The target was the gamma-glutamylcyclotransferase family protein YtfP from Sporocytophaga.

Target sequence: MYLCSVKIEKIFVYGTLRKGGTAYHLMSSCMLLEEGITVSGFKLYDAGEYPFAFYTADPMDIITGDMFEIKEDILISLDEYEGEEYRKKVLPGFDCYIYILNKNNAPFLPVVSGGDWLLYKK

Starting nanobody, numbered sequentially along the chain: DVQLVESGGGLVQAGGSLGLSCAASGTSFNLFAWGWYRQAPGKQREMVATSYRTGSLTYADSAKGRFTISRDNAKNTVYLQMNSLKPEDTAVYYCNYALKIGYGGFEDYWGQGTQVTVSS

In silico complex, binder last:
């Protein structure tokens, strides 16, 4: 008999956790709902091994990511160790979480051209 | 750096059992996940079972009810007990130890793999 009744949440990921990303294997227990969707109001910045999403509120600023179902317990593990760099935000219009840079000003880092980490790192 | 030492693989008849272990060289406050993956010849590596920092456990559908992941914090070791083994469980089994270094940043460590062969 299959166990169920754990609370399921949704997250939008735009970096290494995407299908094809370097950390995708960590999402193996999560259901991929949508692949390669775009959301507006954000820019991606290149932190080397992974990107930051920065909220700009500009509808012309677009990023690409994947949406997953995730068990709440696993989401809590993602929340741990965010420190001062990130905060979790509900993505308007998608009923899911996104992790964004926890700063008021754009970082002094390269912009991920095109807003798609996987294409950018090719 | 974290080093992983896997053990416990081998040859077993169908219906039999094996226990795998993976010892890590240290603990980390930023551990996200510690789990087992397998890769059969010509196939993609797939998750078998994962233990998350929060205590949550996940299993592949093929492992549910037969395999049990557990963790001994004192020995800094994760285990995979495999019961009711089938020939399709034949694969190299890898331990993965993933540290979270930011939202999208992870630092993975993989073991060298241990062969499990299940004969009919």
């Amino acid at each position: 008999m299959y166990l169920c009744s754990v609370k399921i949440e949704k997250i939008f990921v735009y970096g290494t956790l995407r299908k094809g990303g370097t950390a995708y294997h960590l999402m193996s227990s999560c259901m991929l709902l949508e692949e390669g969707i775009t959301v507006s109001g954000f820019k991606l910045y290149d932190a080397g091994e992974y990107p930051f999403a920065f909220y700009t509120a500009d509808p012309m600023d677009i990023i690409t990511g994947d949406m997953f179902e995730i068990k709440e317990d696993i989401l809590i593990s993602l929340d741990e160790y965010e420190g001062e760099e990130y905060r979790k935000k509900v993505l308007p219009g998608f009923d899911c979480y996104i992790y964004i840079l926890n700063k008021n000003n754009a970082p002094f880092l390269p912009v991920v051209s095109g807003g798609d980490w996987l294409l950018y790192k090719k | 750096d974290v080093q992983l030492v896997e053990s416990g693989g081998g040859l077993v008849q169908a219906g039999g059992s094996l226990g795998l272990s993976c010892a890590a060289s240290g603990t980390s406050f930023n551990l996200f996940a510690w789990g087992w993956y397998r890769q059969a010849p010509g196939k993609q590596r797939e998750m078998v079972a994962t233990s998350y920092r929060t205590g949550s456990l996940t299993y592949a559908d093929s492992a549910k009810g037969r395999f049990t992941i557990s963790r001994d914090n004192a020995k800094n070791t994760v285990y995979l007990q495999m019961n009711s083994l089938k020939p399709e469980d034949t694969a190299v089994y890898y331990c993965n130890y993933a540290l979270k270094i930011g939202y999208g940043g992870f630092e993975d460590y993989w073991g060298q793999g241990t062969q499990v062969t299940v004969s009919s």

All structures here, and every gain, loss or unchanged result, were computed rather than measured.

Round 1 applied Thr54Gln/Gly104Ser to the starting nanobody, the first parent sequence. In CDR2, Thr54 had hydrogen bonded to the target's Ser77 and Asp73 backbone and rested against its Ile76; in CDR3, Gly104 had only grazed the target. The model suggested that affinity stayed about where it was, and the edits were not kept. Gln54 retained only packing against target Ser77, while Ser104 formed hydrogen bonds to target Thr16 and Pro51, so losses and gains may have cancelled.

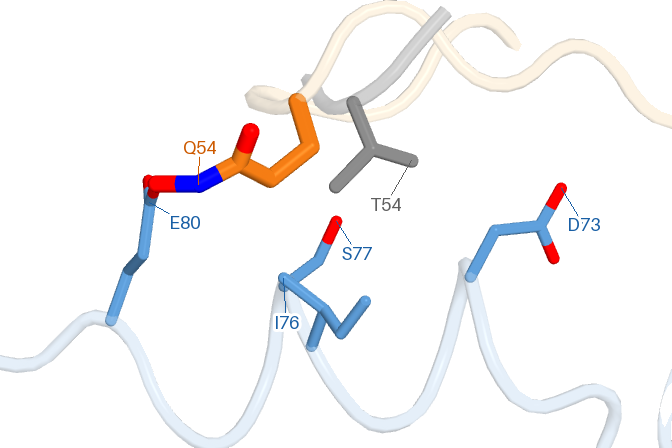
Thr54Gln is shown with the old side chain in gray, the new one in orange, and target Asp73, Ile76, Ser77 and Glu80 in blue. Dashes in these pictures mark polar contacts in a single prediction; a bond that most other predictions lack is treated as absent in the text.

Round 2 tried Asn96Gly/Phe106Met in CDR3. Asn96 had brushed target His25 and Leu26, and Phe106 had nestled among target Leu17, Ala23, Leu26 and Leu78. Once edited, the binder was predicted to grip far more loosely than the parent sequence. It could not be placed reliably on the target. Methionine may have filled the leucine patch less well than a ring, or glycine may have loosened the loop's base.

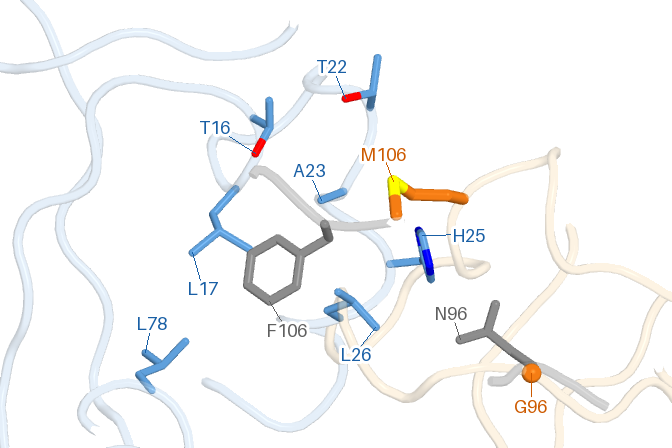
Asn96Gly/Phe106Met is laid onto the parent's pose beside target Leu17, Ala23, His25, Leu26 and Leu78.

Round 3 made Leu31Ile/Thr54Val. Leu31, in CDR1, had scarcely reached target Tyr81, whereas Thr54 had hydrogen bonded to target Asp73 and Ser77. Computed binding strength seemed far lower than for the parent sequence. No dependable complex emerged. Valine resembles threonine but lacks its hydroxyl, making lost hydrogen bonding plausible, though Ile31 could also have contributed.

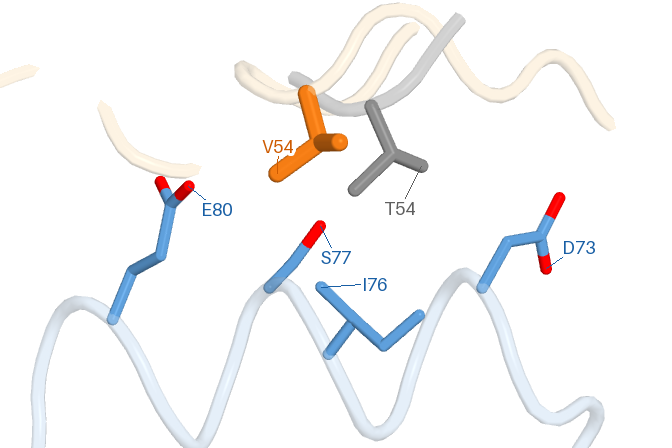
Thr54Val is shown with target Asp73, Ile76, Ser77 and Glu80.

Round 4 combined Phe32Asp/Arg53Ile. Phe32 in CDR1 had lain against target Leu26, Ser77 and Leu78, and Arg53 in CDR2 had leaned on and hydrogen bonded to target Tyr81. Predicted affinity was greatly diminished versus the parent sequence. The binding geometry was uncertain, but burying a carboxylate against leucines would probably be costly, and isoleucine has no side-chain hydrogen bond to offer.

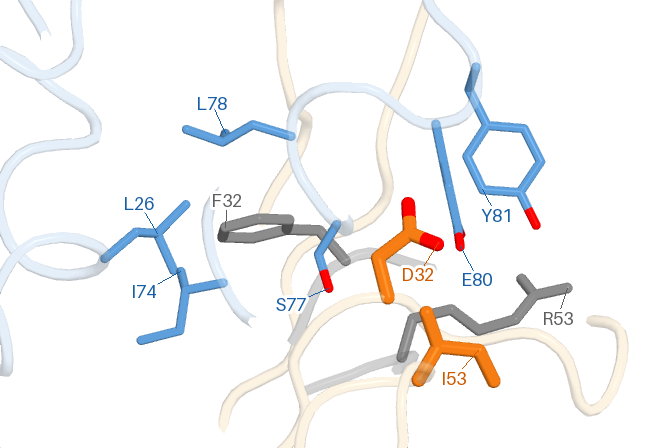
Phe32Asp/Arg53Ile is laid onto the parent's pose near target Leu26, Ser77, Leu78 and Tyr81.

Round 5 tested Phe32Leu/Gly105Ile, changing the ring that lay on target Leu26 and Leu78 and a CDR3 glycine that skimmed target Tyr50. With these edits applied, contact with the target was expected to weaken sharply. The model settled on no clear arrangement. Hydrophobicity alone may not have sufficed at position 32, or a branched side chain at 105 may have strained the loop.

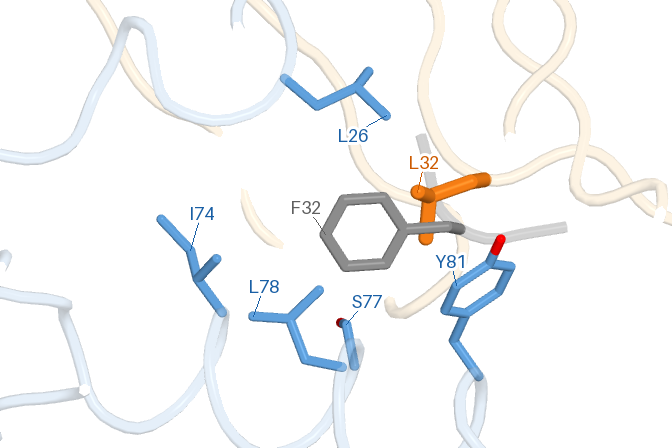
Phe32Leu is shown among target Leu26, Ile74, Ser77, Leu78 and Tyr81.

Round 6 introduced Asn96His/Gly105Ala. Both old residues had made only glancing contacts, Asn96 with target His25 and Leu26, and Gly105 with target Tyr50. The model suggested that the pair left affinity far lower than before. There was no trustworthy bound structure, and such light contacts did not explain the drop; either residue might have supported the shape of CDR3.

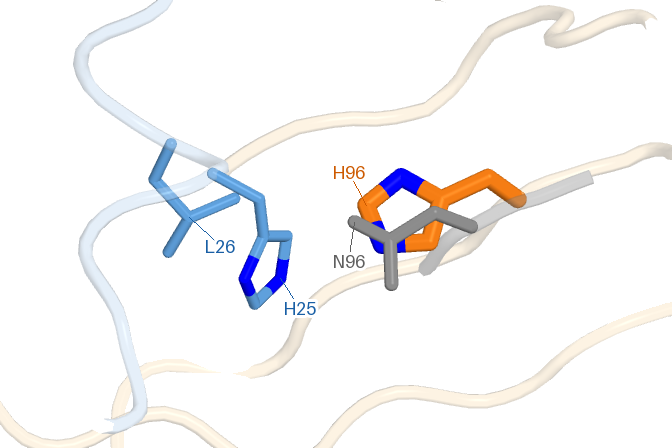
Asn96His is shown beside target His25 and Leu26.

Round 7 made Arg53His/Lys100Ser. Arg53 had engaged target Tyr81, while Lys100 in CDR3 had run along target Leu78 and formed a salt bridge with target Glu82. With both edits made, the binder was predicted to hold on far more loosely than the parent sequence. Its position was unresolved. The shorter side chains may have lacked the reach or positive charge of the originals.

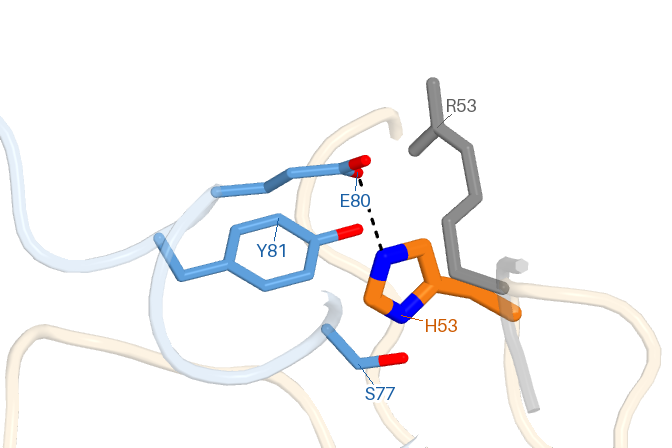
Arg53His is shown with target Ser77, Glu80 and Tyr81.

Round 8 tried Lys100Trp/Phe106Asp, replacing the partner of target Glu82 and the ring set among the target's leucines. Modelled binding strength seemed far below that of the parent sequence. No new contacts could be assigned with confidence. Losing a salt bridge and putting a charge into a nonpolar patch were both plausible causes.

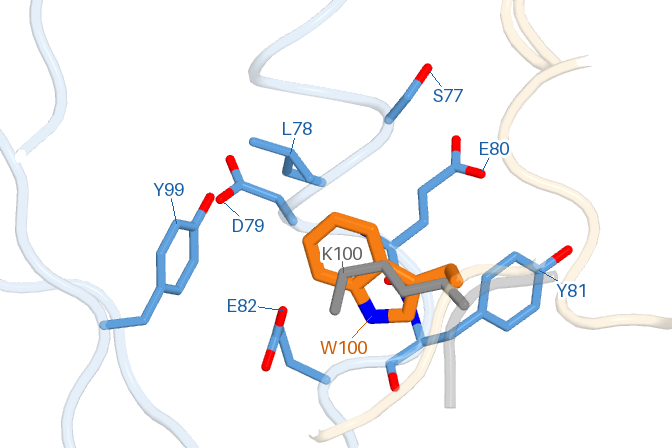
Lys100Trp is laid onto the parent's pose near target Leu78, Asp79, Tyr81 and Glu82.

Round 9 applied Thr54Ser/Tyr103Phe, still to the starting sequence. Thr54 had contacted target Asp73, Ile76 and Ser77, and Tyr103 in CDR3 had rested on target Tyr86. Predicted affinity improved, and this variant became the parent sequence. Ser54 preserved the hydrogen bonds and added one from its backbone to target Ser77. Phe103 met target Tyr14, Glu82, Tyr86 and Tyr99, with a backbone hydrogen bond to Glu82, although the binder's Phe106 left target Leu78. Broader aromatic packing, the extra hydrogen bonds or both may have helped.

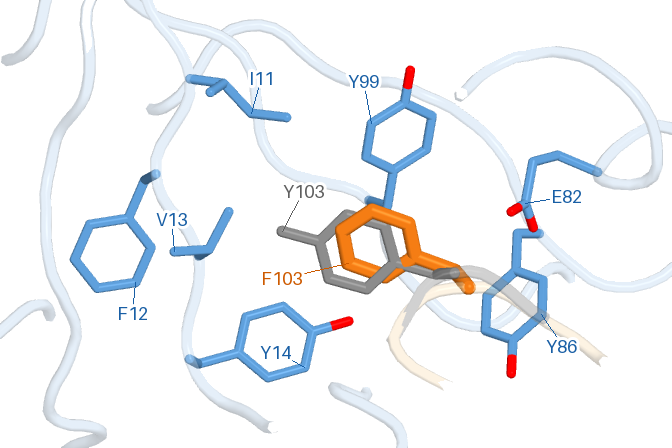
Tyr103Phe is shown with target Tyr14, Glu82, Tyr86 and Tyr99.

Round 10 tested Leu31Phe/Leu99Glu, in CDR1 and CDR3 respectively. Neither leucine had touched the target consistently. With the edits in place, the interaction was expected to weaken greatly. The variant had no reliable placement, and lost contacts could not account for that. The leucines may instead have helped hold the binder's own loops in shape.

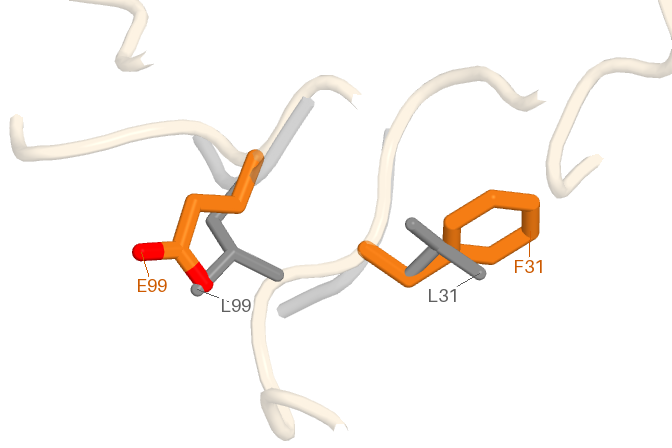
Leu31Phe/Leu99Glu is shown with no target residue close enough to draw.

Round 11 made Asn30Arg/Gly102Ser. Asn30 in CDR1 had sat against target Tyr81, and Gly102 in CDR3 had just brushed target Tyr50 and Glu82. The model suggested that the pair left affinity higher than before, and both edits were carried forward. Ser102 settled against target Tyr50, while Arg30 found no lasting partner. In CDR2, Ser54 shifted its contacts toward target Asp73 and Ser56 reached target Ile74. The Tyr50 contact was a possible source of the gain, but the edits were not tested apart.

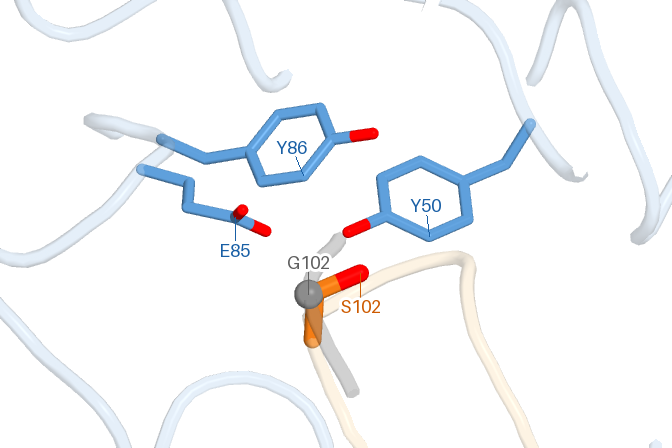
Gly102Ser is shown beside target Tyr50, Glu85 and Tyr86.

Round 12 introduced Phe103Lys/Gly104Leu. In this parent, Phe103 had lain against target Leu78, Tyr86 and Tyr99, and the Gly104 backbone had hydrogen bonded to target Thr16. Once edited, the binder was predicted to grip more tightly, and it became the parent sequence. Leu104 took up all three of the ring's contacts. Lys103 stayed against both tyrosines and formed a salt bridge with target Asp79, while the binder's Ile101 gained contact with target Tyr50 and a backbone hydrogen bond to target Tyr81. Together the edits appeared to add a charge pair while keeping the hydrophobic surface covered.

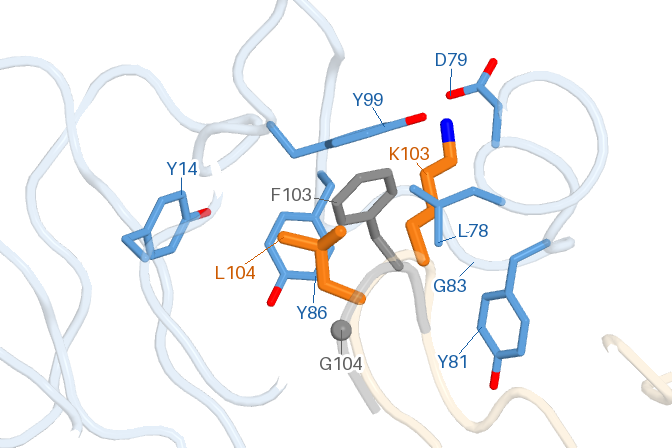
Phe103Lys/Gly104Leu is shown with target Leu78, Asp79, Tyr86 and Tyr99.

Round 13 tried Lys100Met/Lys103Phe. Lys100 had by then been hydrogen bonding to the target's Leu78 backbone and leaning on its Tyr81; Lys103 had paired with target Asp79. Computed binding strength seemed far lower than for the parent sequence. Met100 touched target Leu78 and Tyr81 without the hydrogen bond, and Phe103 lay against target Phe52, Tyr86 and Ile100. Ile101, Leu104 and Phe106 of the binder each lost a contact, suggesting that removing both amino groups had unsettled CDR3.

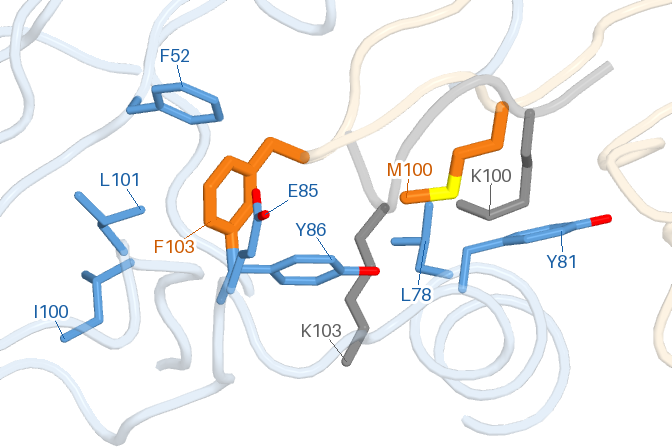
Lys100Met/Lys103Phe is shown with target Phe52, Leu78, Tyr81, Tyr86 and Ile100.

Round 14 combined Ser56Ala/Lys103Phe. Each old residue had engaged a target aspartate, Ser56 by a hydrogen bond to Asp73 and Lys103 by the salt bridge to Asp79. Predicted affinity was diminished versus the parent sequence. Ala56 merely rested on target Asp73, and Phe103 kept only target Tyr86 and Tyr99. Packing apparently did not make up for the lost polar interactions.

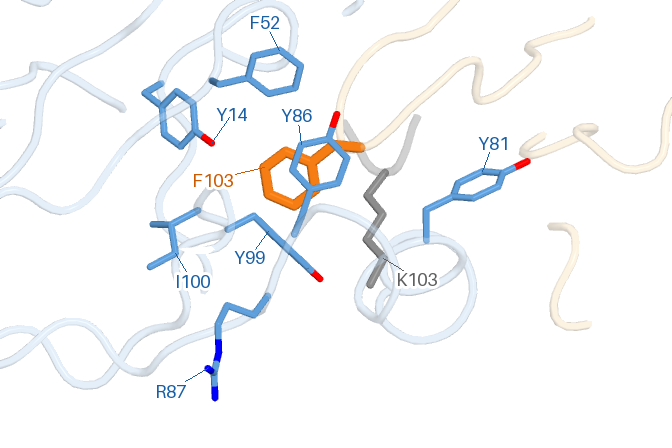
Lys103Phe is shown near target Tyr14, Phe52, Tyr86 and Tyr99.

Round 15 made Ala33Gln/Lys103Phe. Ala33 in CDR1 had hardly reached target Leu26, and Lys103 had contacted target Asp79, Tyr86 and Tyr99. When these edits were applied, binding was expected to weaken markedly. Gln33 pressed on target Leu26, the binder's Tyr52 lost its hydrogen bond to that residue's backbone, and Phe103 lacked the salt bridge. The drop exceeded that of round 14, hinting that a larger, polar residue at 33 added a cost.

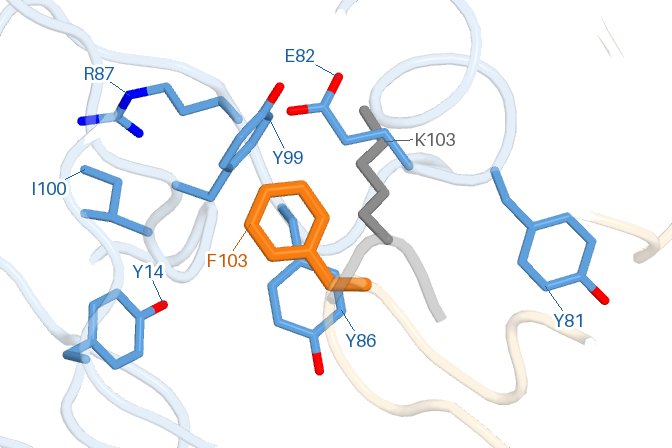
Lys103Phe is shown near target Tyr81, Glu82, Tyr86 and Tyr99.

Round 16 tested Asn96Leu/Lys103Phe. Asn96 had still only grazed target His25 and Leu26, while Lys103 had held target Asp79. The model suggested that affinity ended up far lower than before. Leu96 made equally faint contact, and Phe103 met target Tyr81, Tyr86 and Tyr99 with no charge pair. The binder's Tyr52, Lys100 and Ile101 also lost contacts, so an indirect effect of position 96 may have compounded the missing salt bridge.

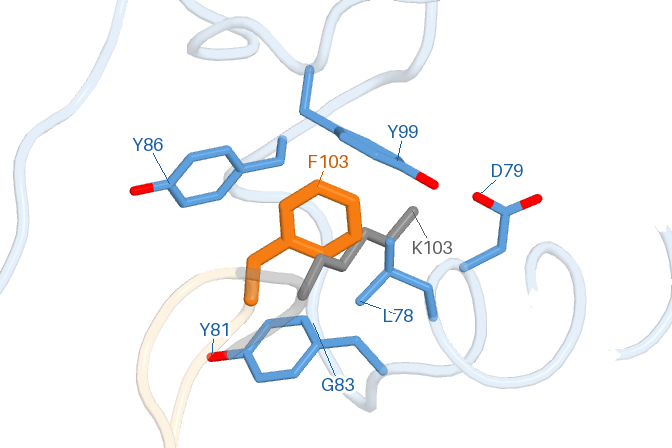
Lys103Phe is shown with target Asp79, Tyr81, Tyr86 and Tyr99.

Round 17 applied Ala33Gln/Leu104Gly. Ala33 had sat at the edge of target Leu26, and Leu104 had covered target Leu78, Tyr86 and Tyr99. So edited, the binder was predicted to grip far more loosely than the parent sequence. No convincing complex was found. Earlier parents had tolerated Gly104, but with a ring at 103, so this variant may have left the patch poorly covered; Gln33 could also have been responsible.

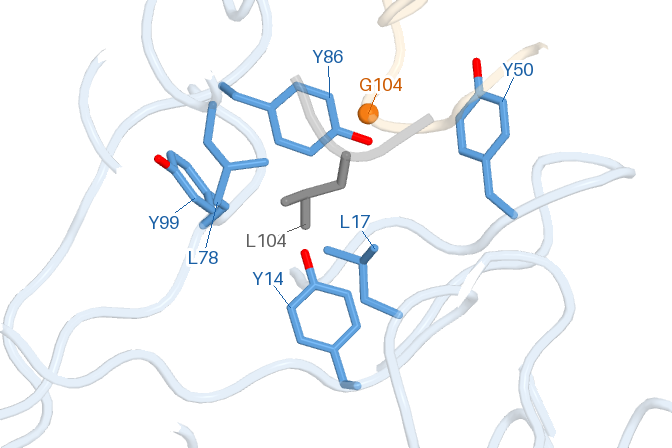
Leu104Gly is shown among target Leu17, Tyr50, Leu78, Tyr86 and Tyr99.

Round 18 tried Thr58Val/Lys103Tyr. Thr58 in CDR2 had rested on target Ser29, and Lys103 had bridged to target Asp79. Modelled binding strength seemed far below that of the parent sequence. Val58 additionally reached target Ile74, and Tyr103 hydrogen bonded to the target's Asp79 backbone while touching its Tyr81, Tyr86 and Tyr99. These additions apparently did not offset losing the salt bridge and the contact between binder Phe106 and target Leu78.

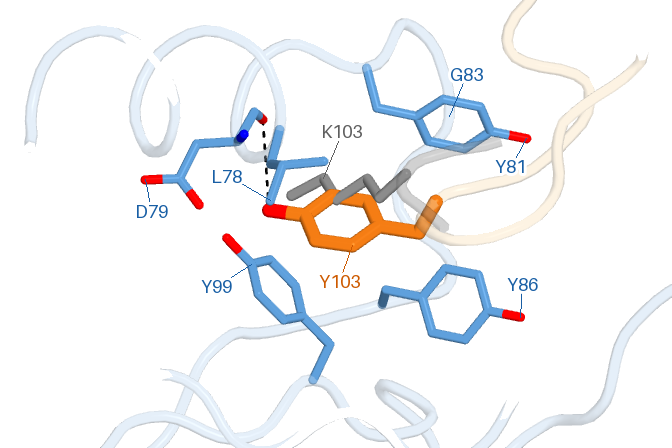
Lys103Tyr is shown with target Leu78, Asp79, Tyr81, Tyr86 and Tyr99.

The best design overall came from round 12 and carried Asn30Arg/Thr54Ser/Gly102Ser/Tyr103Lys/Gly104Leu. It was predicted to bind far better than the start, with moderate confidence in its modelled interface.

Final sequence: DVQLVESGGGLVQAGGSLGLSCAASGTSFRLFAWGWYRQAPGKQREMVATSYRSGSLTYADSAKGRFTISRDNAKNTVYLQMNSLKPEDTAVYYCNYALKISKLGFEDYWGQGTQVTVSS

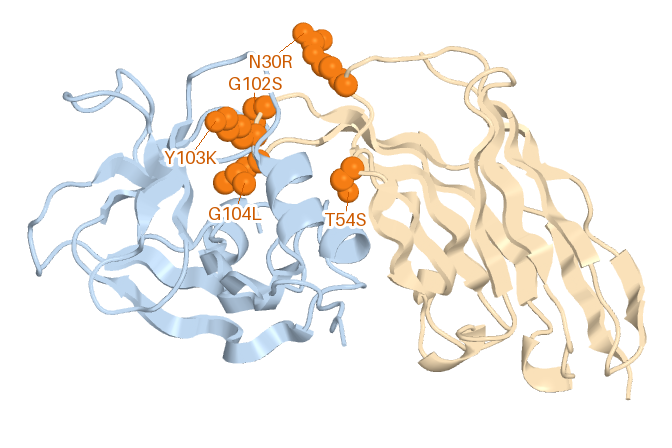
The whole final complex is shown with the target in pale blue, the binder in pale orange and the side chains that differ from the start as orange spheres.

The predictions favored a binder with hydrophobic side chains over the target's Leu17, Leu26, Leu78, Tyr86 and Tyr99, supplied by rings at 32 and 106 and leucine at 104. Around these, they favored positive charges facing the target's acidic residues: Lys103 paired with target Asp79 and, in the final model, Arg53 with target Glu80 and Arg30 with target Glu82. Lys100 hydrogen bonded to the target backbone, small polar serines at 54 and 56 suited target Asp73 and Ser77, and Ile101 and Ser102 met target Tyr50. The binder's Tyr37, Asp108 and Trp110 held target His25, and its Met47 and Tyr52 met target Ser29, though none of these was edited.

The predictions disfavored variants that replaced Phe32, Phe106 or Lys100, put nonpolar residues at 54 or 56, or returned a ring to 103 once Leu104 was present. They also disfavored variants altered at Leu31, Ala33, Asn96, Leu99 or Gly105, despite little or no target contact there. Because every edit was made in a pair, each preference for a single position remained an inference.